Student: The target is WcaF, a putative bacterial acetyltransferase of colanic acid biosynthesis.

Its sequence is: MILRGFGATIAHTAGIYPSARIWSPANLEVGDYAFIGPDVTVYSMGRIVLEPYALVSQGAYICAGTHDIEDVNFQLRSAPIRIEARAWVAAQAFVGPGVTVGRGAVLGARSCAFKNLEPWTVYVGNPAKAIKPRNVRFPDCPN

The starting minibinder, 64 residues long, is: GPVRIATELPADATPEDMLFMAAIKYNQAMPDAQDNDPEAEKISDREYRFTFSDGSVVTVRRVD

Here is the predicted structure of the unmutated complex.
Amino acid sequence: MILRGFGATIAHTAGIYPSARIWSPANLEVGDYAFIGPDVTVYSMGRIVLEPYALVSQGAYICAGTHDIEDVNFQLRSAPIRIEARAWVAAQAFVGPGVTVGRGAVLGARSCAFKNLEPWTVYVGNPAKAIKPRNVRFPDCPN
Amino acid sequence: GPVRIATELPADATPEDMLFMAAIKYNQAMPDAQDNDPEAEKISDREYRFTFSDGSVVTVRRVD
Repeated sequence: MILRGFGATIAHTAGIYPSARIWSPANLEVGDYAFIGPDVTVYSMGRIVLEPYALVSQGAYICAGTHDIEDVNFQLRSAPIRIEARAWVAAQAFVGPGVTVGRGAVLGARSCAFKNLEPWTVYVGNPAKAIKPRNVRFPDCPN
Repeated sequence: GPVRIATELPADATPEDMLFMAAIKYNQAMPDAQDNDPEAEKISDREYRFTFSDGSVVTVRRVD
């Protein structure tokens, strides 16, 4: 995978869709079975980690830095992002600098996270707010 | 159209690991998917079948 040649750490079981845009691959780590969907922007001006089974759906924007570097009074600002294990960043959602998307958390489609998301919790809106726990259920009955 | 995928995980995988593997494989094959809550069916102690809302099926088997 060409991204590893540019310094990205990507598990062999991970998937990154070809149309995803990765800005600084050396800052990117993608764990086992994690997936980055089509047209996702990984703005890795700070460290971005996707833990195992993390899912980033089509068109999401993972933004680990600021775009105001051109201000003569400002310095480049970046802050790391972690999409923890089994978390889901849904289609066209935005994750801001310094945010941890907690283990198993869901950031709803077109929602914007500027604060950490609690594990196993569904967040929606801009700014994203917790709306319900994420329940993952198996039938345990044979038949 | 809907897809049918078979995949495997190591013997120590939990049913939860198998669910998330199924969701990942589905989204890799169906990149515009909006569904990550499939219906799970236990086929055996080592095998689950996950059916998504568009009729797609992912079967996940633990290998010894």

What is the site like?

Tutor: It is made of loops. The target offers aromatic and aliphatic side chains, including Y17, Y33, F35, Y53, L55 and W88, the charged R86, and a stretch near its C-terminus from R134 to C141. The binder meets them with its first helix, the following loop and its strands. All structures and binding outcomes here are computed rather than measured. Each mutant is compared with the baseline, meaning the best design so far.

Student: What happens with M21L, N27V and Y48M together? On the binder's helix, M21 touches target Y33 and N27 touches target F35 and L55, while Y48 on the third strand meets target F138.

Tutor: This mutant is predicted to bind much worse. It has no reliable placement on the target, so there are no new contacts to interpret, and the blame cannot be assigned to any one replacement.

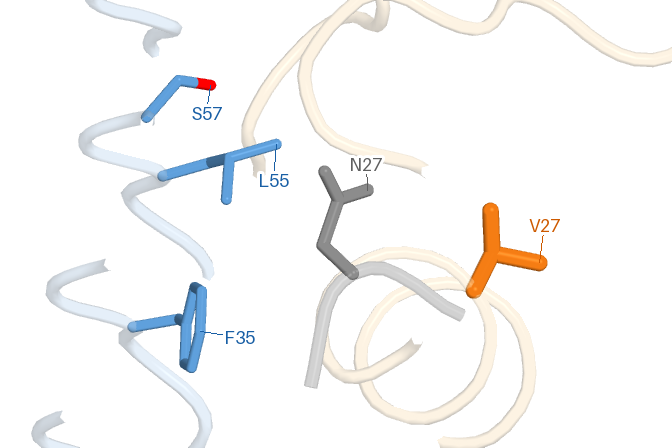
N27V is shown with the mutant laid onto the baseline's pose, the old side chain gray, the new one orange, and target F35, L55 and S57 blue. Throughout, dashed lines are the polar contacts of just the one model drawn; the text follows the consensus of the predictions, so the two can differ.

Student: And N27L alone, at that helix position against target F35 and L55?

Tutor: It is predicted to be damaging, and the binding pose is uncertain. Leucine might seem a natural partner for these hydrophobic neighbours, but hydrophobicity alone appears to be a poor guide here.

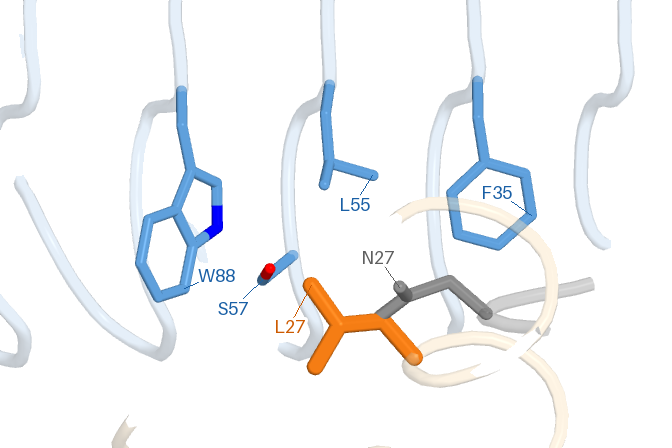
N27L is shown with target F35, L55, S57 and W88.

Student: Binder F20, on the helix, lies against target Y53, R86, W120 and R134. What does F20V do?

Tutor: The mutant is predicted to bind far worse, and no dependable pose emerges. Valine is probably too short to span that surface, and its branching near the backbone is also unfavourable in a helix.

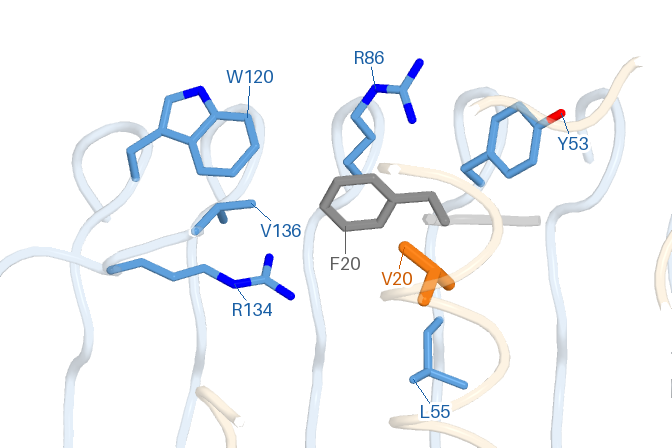
F20V is shown with target Y53, L55, R86, W120, R134 and V136.

Student: What about Y48R, replacing the strand tyrosine that touches target F138?

Tutor: It is predicted to be tolerated, with no real change, so the starting design remains the baseline. The arginine reaches target P139 and forms a salt bridge with target D140, and binder E16 picks up target F138. Other contacts disappear, including binder F50 with target F138 and binder D32's backbone hydrogen bond to target Q58. The gains and losses may simply cancel.

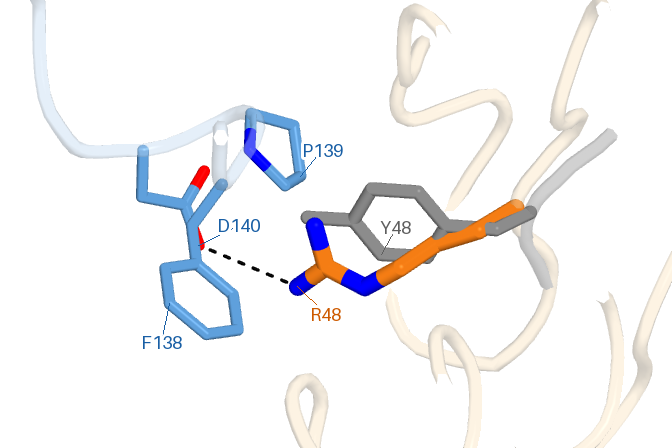
Y48R is shown with target F138, P139 and D140.

Student: That D32 sits in a binder loop, with just its backbone hydrogen bond to target Q58. How does D32F fare?

Tutor: This mutant is predicted to bind better, and it becomes the baseline. The phenylalanine keeps the hydrogen bond and also rests against target P38 and Q58. The ring likely helps by burying surface that the small, charged aspartate leaves uncovered.

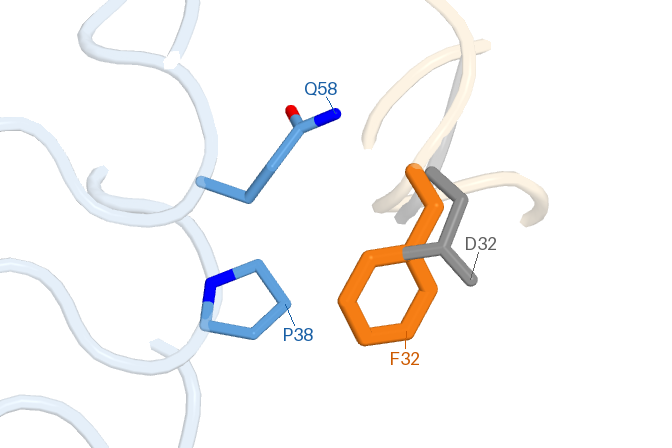
D32F is shown with target P38 and Q58.

Student: With F32 in the binder, what does N27L do? The asparagine still touches target F35 and L55.

Tutor: Again it is predicted to bind worse. The leucine keeps target L55 but loses F35, although binder D17 gains target Y53. Asparagine may fit this space better than the bulkier leucine, and the baseline keeps it.

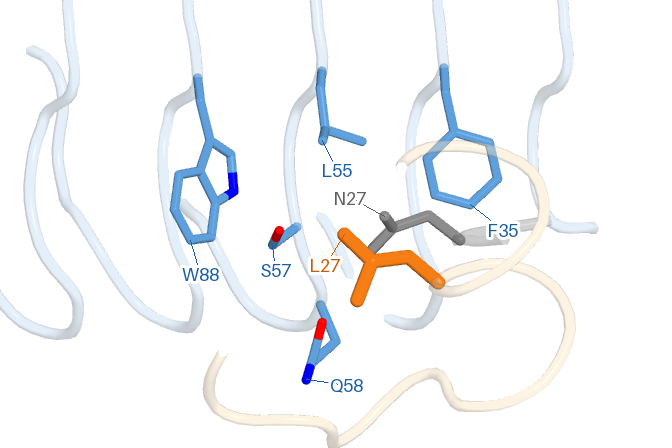
N27L is shown with target F35, L55, S57, Q58 and W88.

Student: Suppose the helix takes F20M, A23M and Q28H. Beforehand, F20 touches target Y53, R86, W120 and R134, A23 has no consistent partner, and Q28 touches target F35.

Tutor: The combination is predicted to be strongly advantageous, and all three replacements join D32F in the baseline. Binder M20 lies against target Y53, L55 and R86, while M23 reaches target L55 and W88. Binder H28 touches target F35 and Y17, with a backbone hydrogen bond to the latter. Binder L9 and D17 also gain target Y53, though F32 loses its hydrogen bond to target Q58. The flexible methionines plausibly mould themselves around the hydrophobic patch while histidine extends the interface, but this mutant cannot separate their contributions.

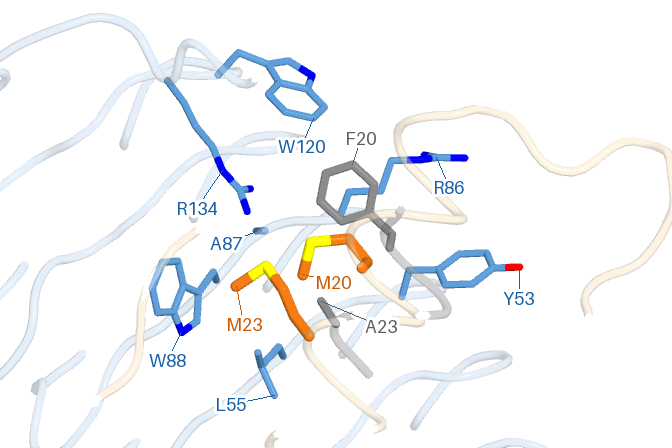
F20M and A23M are shown with target Y53, L55, R86, A87, W88, W120 and R134.

Student: Binder L19, also on the helix, contacts target V136 and F138. What comes of L19Q?

Tutor: It is predicted to be severely damaging. Glutamine keeps target F138 but loses V136. Binder H28's hydrogen bond to target Y17 also goes, while binder A33 gains a backbone hydrogen bond to target Q58. A polar amide is probably a poor substitute for leucine against such nonpolar side chains.

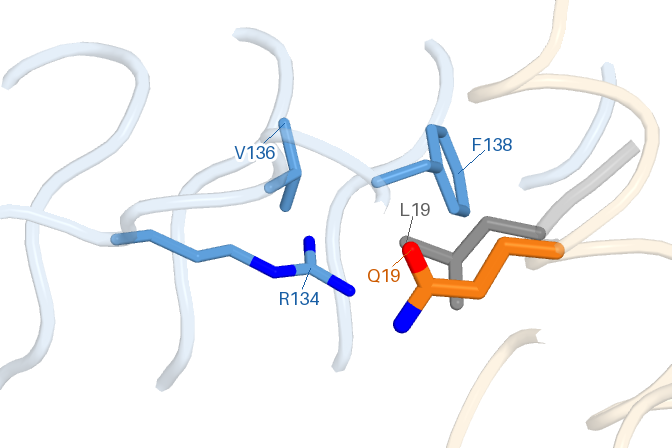
L19Q is shown with target R134, V136 and F138.

Student: How about L19F, I24F and Y48W? L19 touches target V136 and F138, I24 on the helix touches target F35, Y53 and L55, and Y48 touches target F138.

Tutor: With these larger side chains, the design is predicted to bind much worse. Binder F19 keeps the leucine's partners and W48 adds target P139. Binder F24 keeps target F35 but trades Y53 and L55 for G15 and Y33, and binder L9 loses target Y33 and Y53. The ring at position 24 may be too large for the isoleucine's place, though the other replacements could contribute.

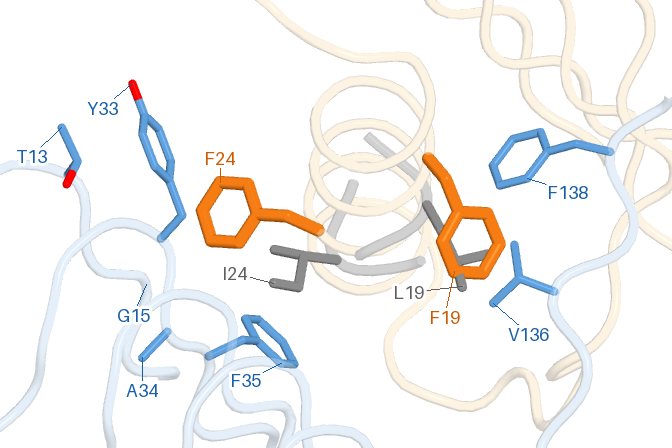
I24F and L19F are shown with target T13, G15, Y33, A34, F35, V136 and F138.

Student: What of P15I, M23F and H28V along the helix? P15 meets target F138, M23 meets target L55 and W88, and H28 meets target Y17 and F35.

Tutor: Together they are predicted to be highly damaging. Binder I15 and F23 retain the old partners, whereas V28 keeps only target F35, giving up both the contact and the hydrogen bond with Y17. That loss is a possible cause, but the other replacements could fit less well even with unchanged partners.

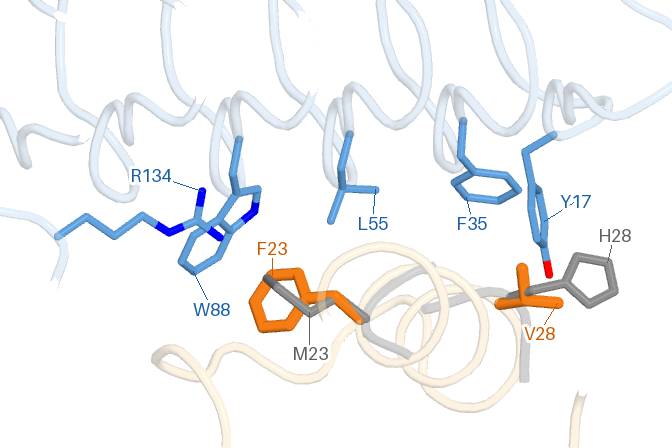
M23F and H28V are shown with target Y17, F35, L55, W88 and R134.

Student: What does L19A do at the leucine beside target V136 and F138?

Tutor: The mutant is predicted to bind far worse. Alanine touches only target F138, and binder E16 loses its own contact with that ring. Since both alanine and glutamine lose target V136, the position seems to need reach as well as nonpolar character.

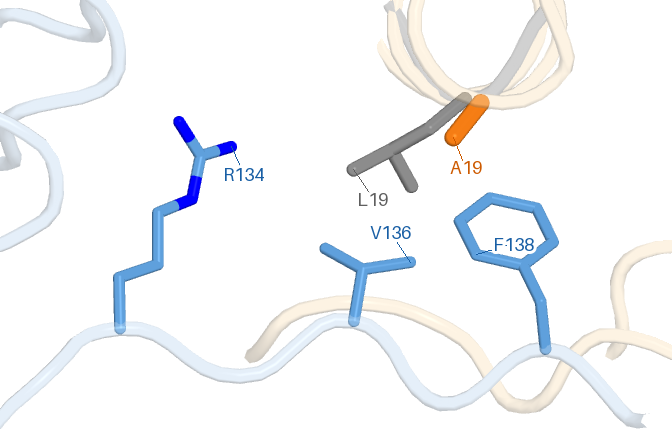
L19A is shown with target R134, V136 and F138.

Student: In the baseline, K42 on the second strand lies against target D140 and C141. What is the effect of K42E?

Tutor: The charge reversal is predicted to be damaging. Glutamate only grazes target P139 and C141. Binder E16 also loses target F138, and H28 loses its hydrogen bond to target Y17. Repulsion from target D140 is a reasonable explanation, even though the lysine shows no salt bridge to it.

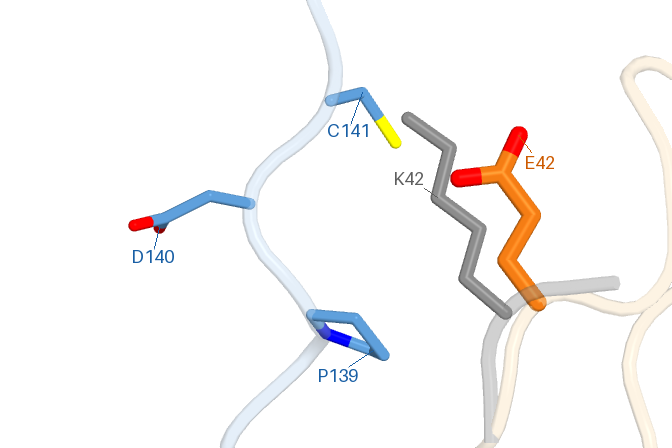
K42E is shown with target P139, D140 and C141.

Student: And Y48L, where the binder's tyrosine rests on target F138?

Tutor: It is predicted to bind about as well as the baseline, which keeps its tyrosine. Leucine hardly reaches target F138, suggesting that this contact matters little. Binder H28's hydrogen bond to target Y17 disappears here too, so that bond alone is unlikely to explain the setbacks in other mutants.

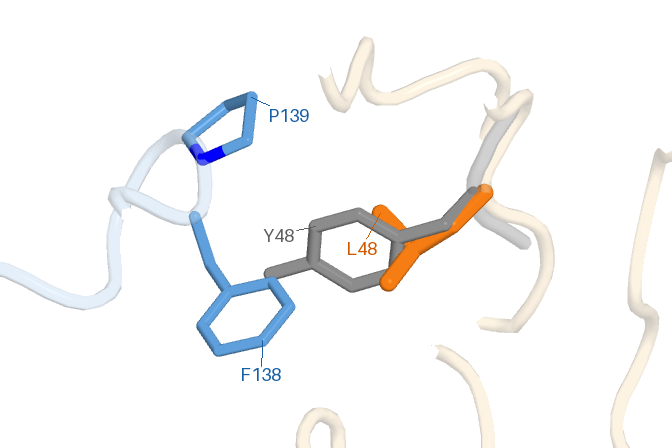
Y48L is shown with target F138 and P139.

Student: Binder M20 touches target Y53, L55 and R86. What if M20F restores the original residue?

Tutor: The reversion is predicted to bind worse, so methionine stays. Phenylalanine recovers target W120 and R134 but gives up L55, and binder M23 loses target L55 and W88. Binder E16 regains a salt bridge with target R86, apparently without making up the difference. This isolates a benefit of M20 in the present baseline, perhaps because it leaves room for M23, one helical turn away, to settle onto the target.

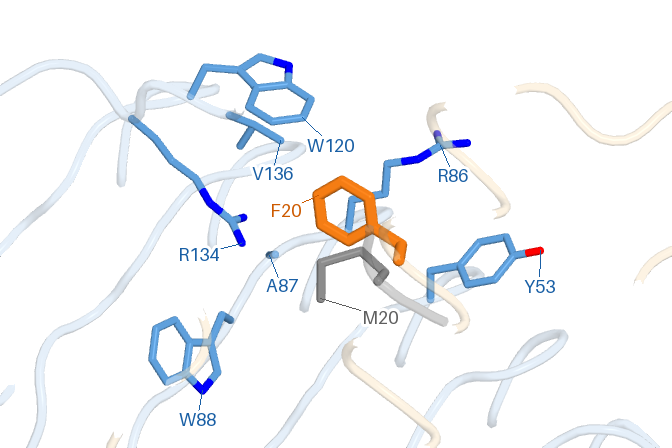
M20F is shown with target Y53, R86, A87, W88, W120, R134 and V136.

Student: How do D17L, I24R and A40L fare together? D17 on the helix touches target Y53 and forms a salt bridge with target R86. I24 touches target F35, Y53 and L55, and A40 on the second strand touches target F138.

Tutor: This mutant is predicted to bind much worse, and it cannot be placed on the target with confidence. Removing a salt bridge, putting a charge into a hydrophobic patch and enlarging a small contact residue could each do harm, but their effects are not separable here.

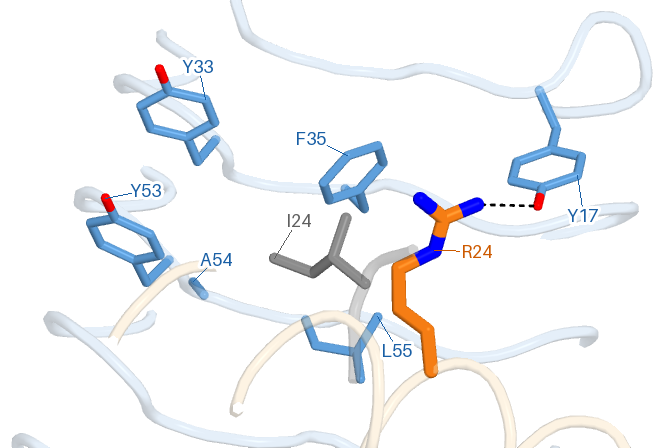
I24R is shown with target Y17, Y33, F35, Y53, A54 and L55.

Student: What about D17R alone, replacing the aspartate that meets target Y53 and R86?

Tutor: It is predicted to be very damaging. The pose shifts, and the arginine lies against target Y33 instead. Binder L9 loses target Y33 and Y53, while binder E16 takes up a salt bridge with target R86. Placing a positive charge opposite that target arginine probably pushes the helix out of position.

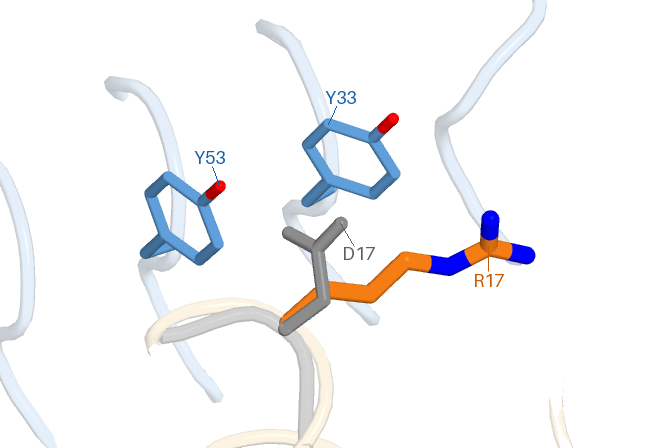
D17R is shown with target Y33 and Y53, with the baseline binder laid onto the mutant's pose.

Student: Which design comes out best overall?

Tutor: The one carrying F20M, A23M, Q28H and D32F. It is predicted to bind far better than the start, and its modelled interface is confident.

Its sequence is: GPVRIATELPADATPEDMLMMAMIKYNHAMPFAQDNDPEAEKISDREYRFTFSDGSVVTVRRVD

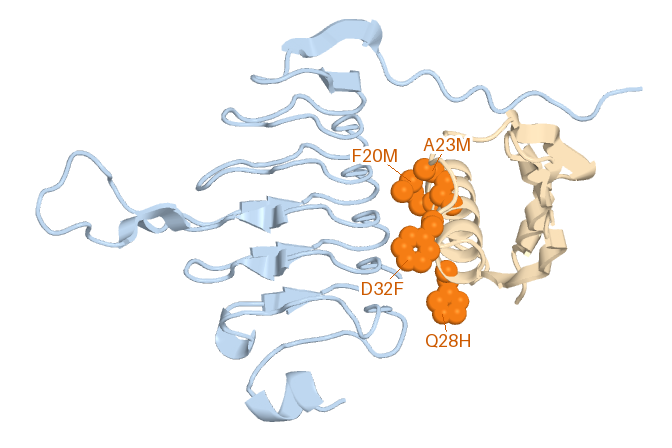
The whole final complex is shown with the target pale blue, the binder pale orange, and the side chains that differ from the start as orange spheres.

Student: So what does this target want from a binder?

Tutor: The predictions favour a helix with a well-fitted, largely aliphatic face. That means leucine at binder position 19 for target V136 and F138, methionines at 20 and 23 around target Y53, L55 and W88, and isoleucine at 24 for target F35, Y53 and L55. Further along, they favour asparagine over leucine at 27, histidine at 28 beside target Y17, and phenylalanine at 32 against target Q58. The support for binder M23, I24 and H28 is less direct, because those positions change only in combination with others.

Around that face, the predictions favour complementary charges, with aspartate at binder position 17 facing target R86 and lysine at 42 near target D140. Binder position 48 is permissive, accepting arginine or leucine. The things to avoid are reversing those charges, putting a small or polar residue at 19, shrinking 20 to valine, and assuming that a bigger ring on the helix will fit better.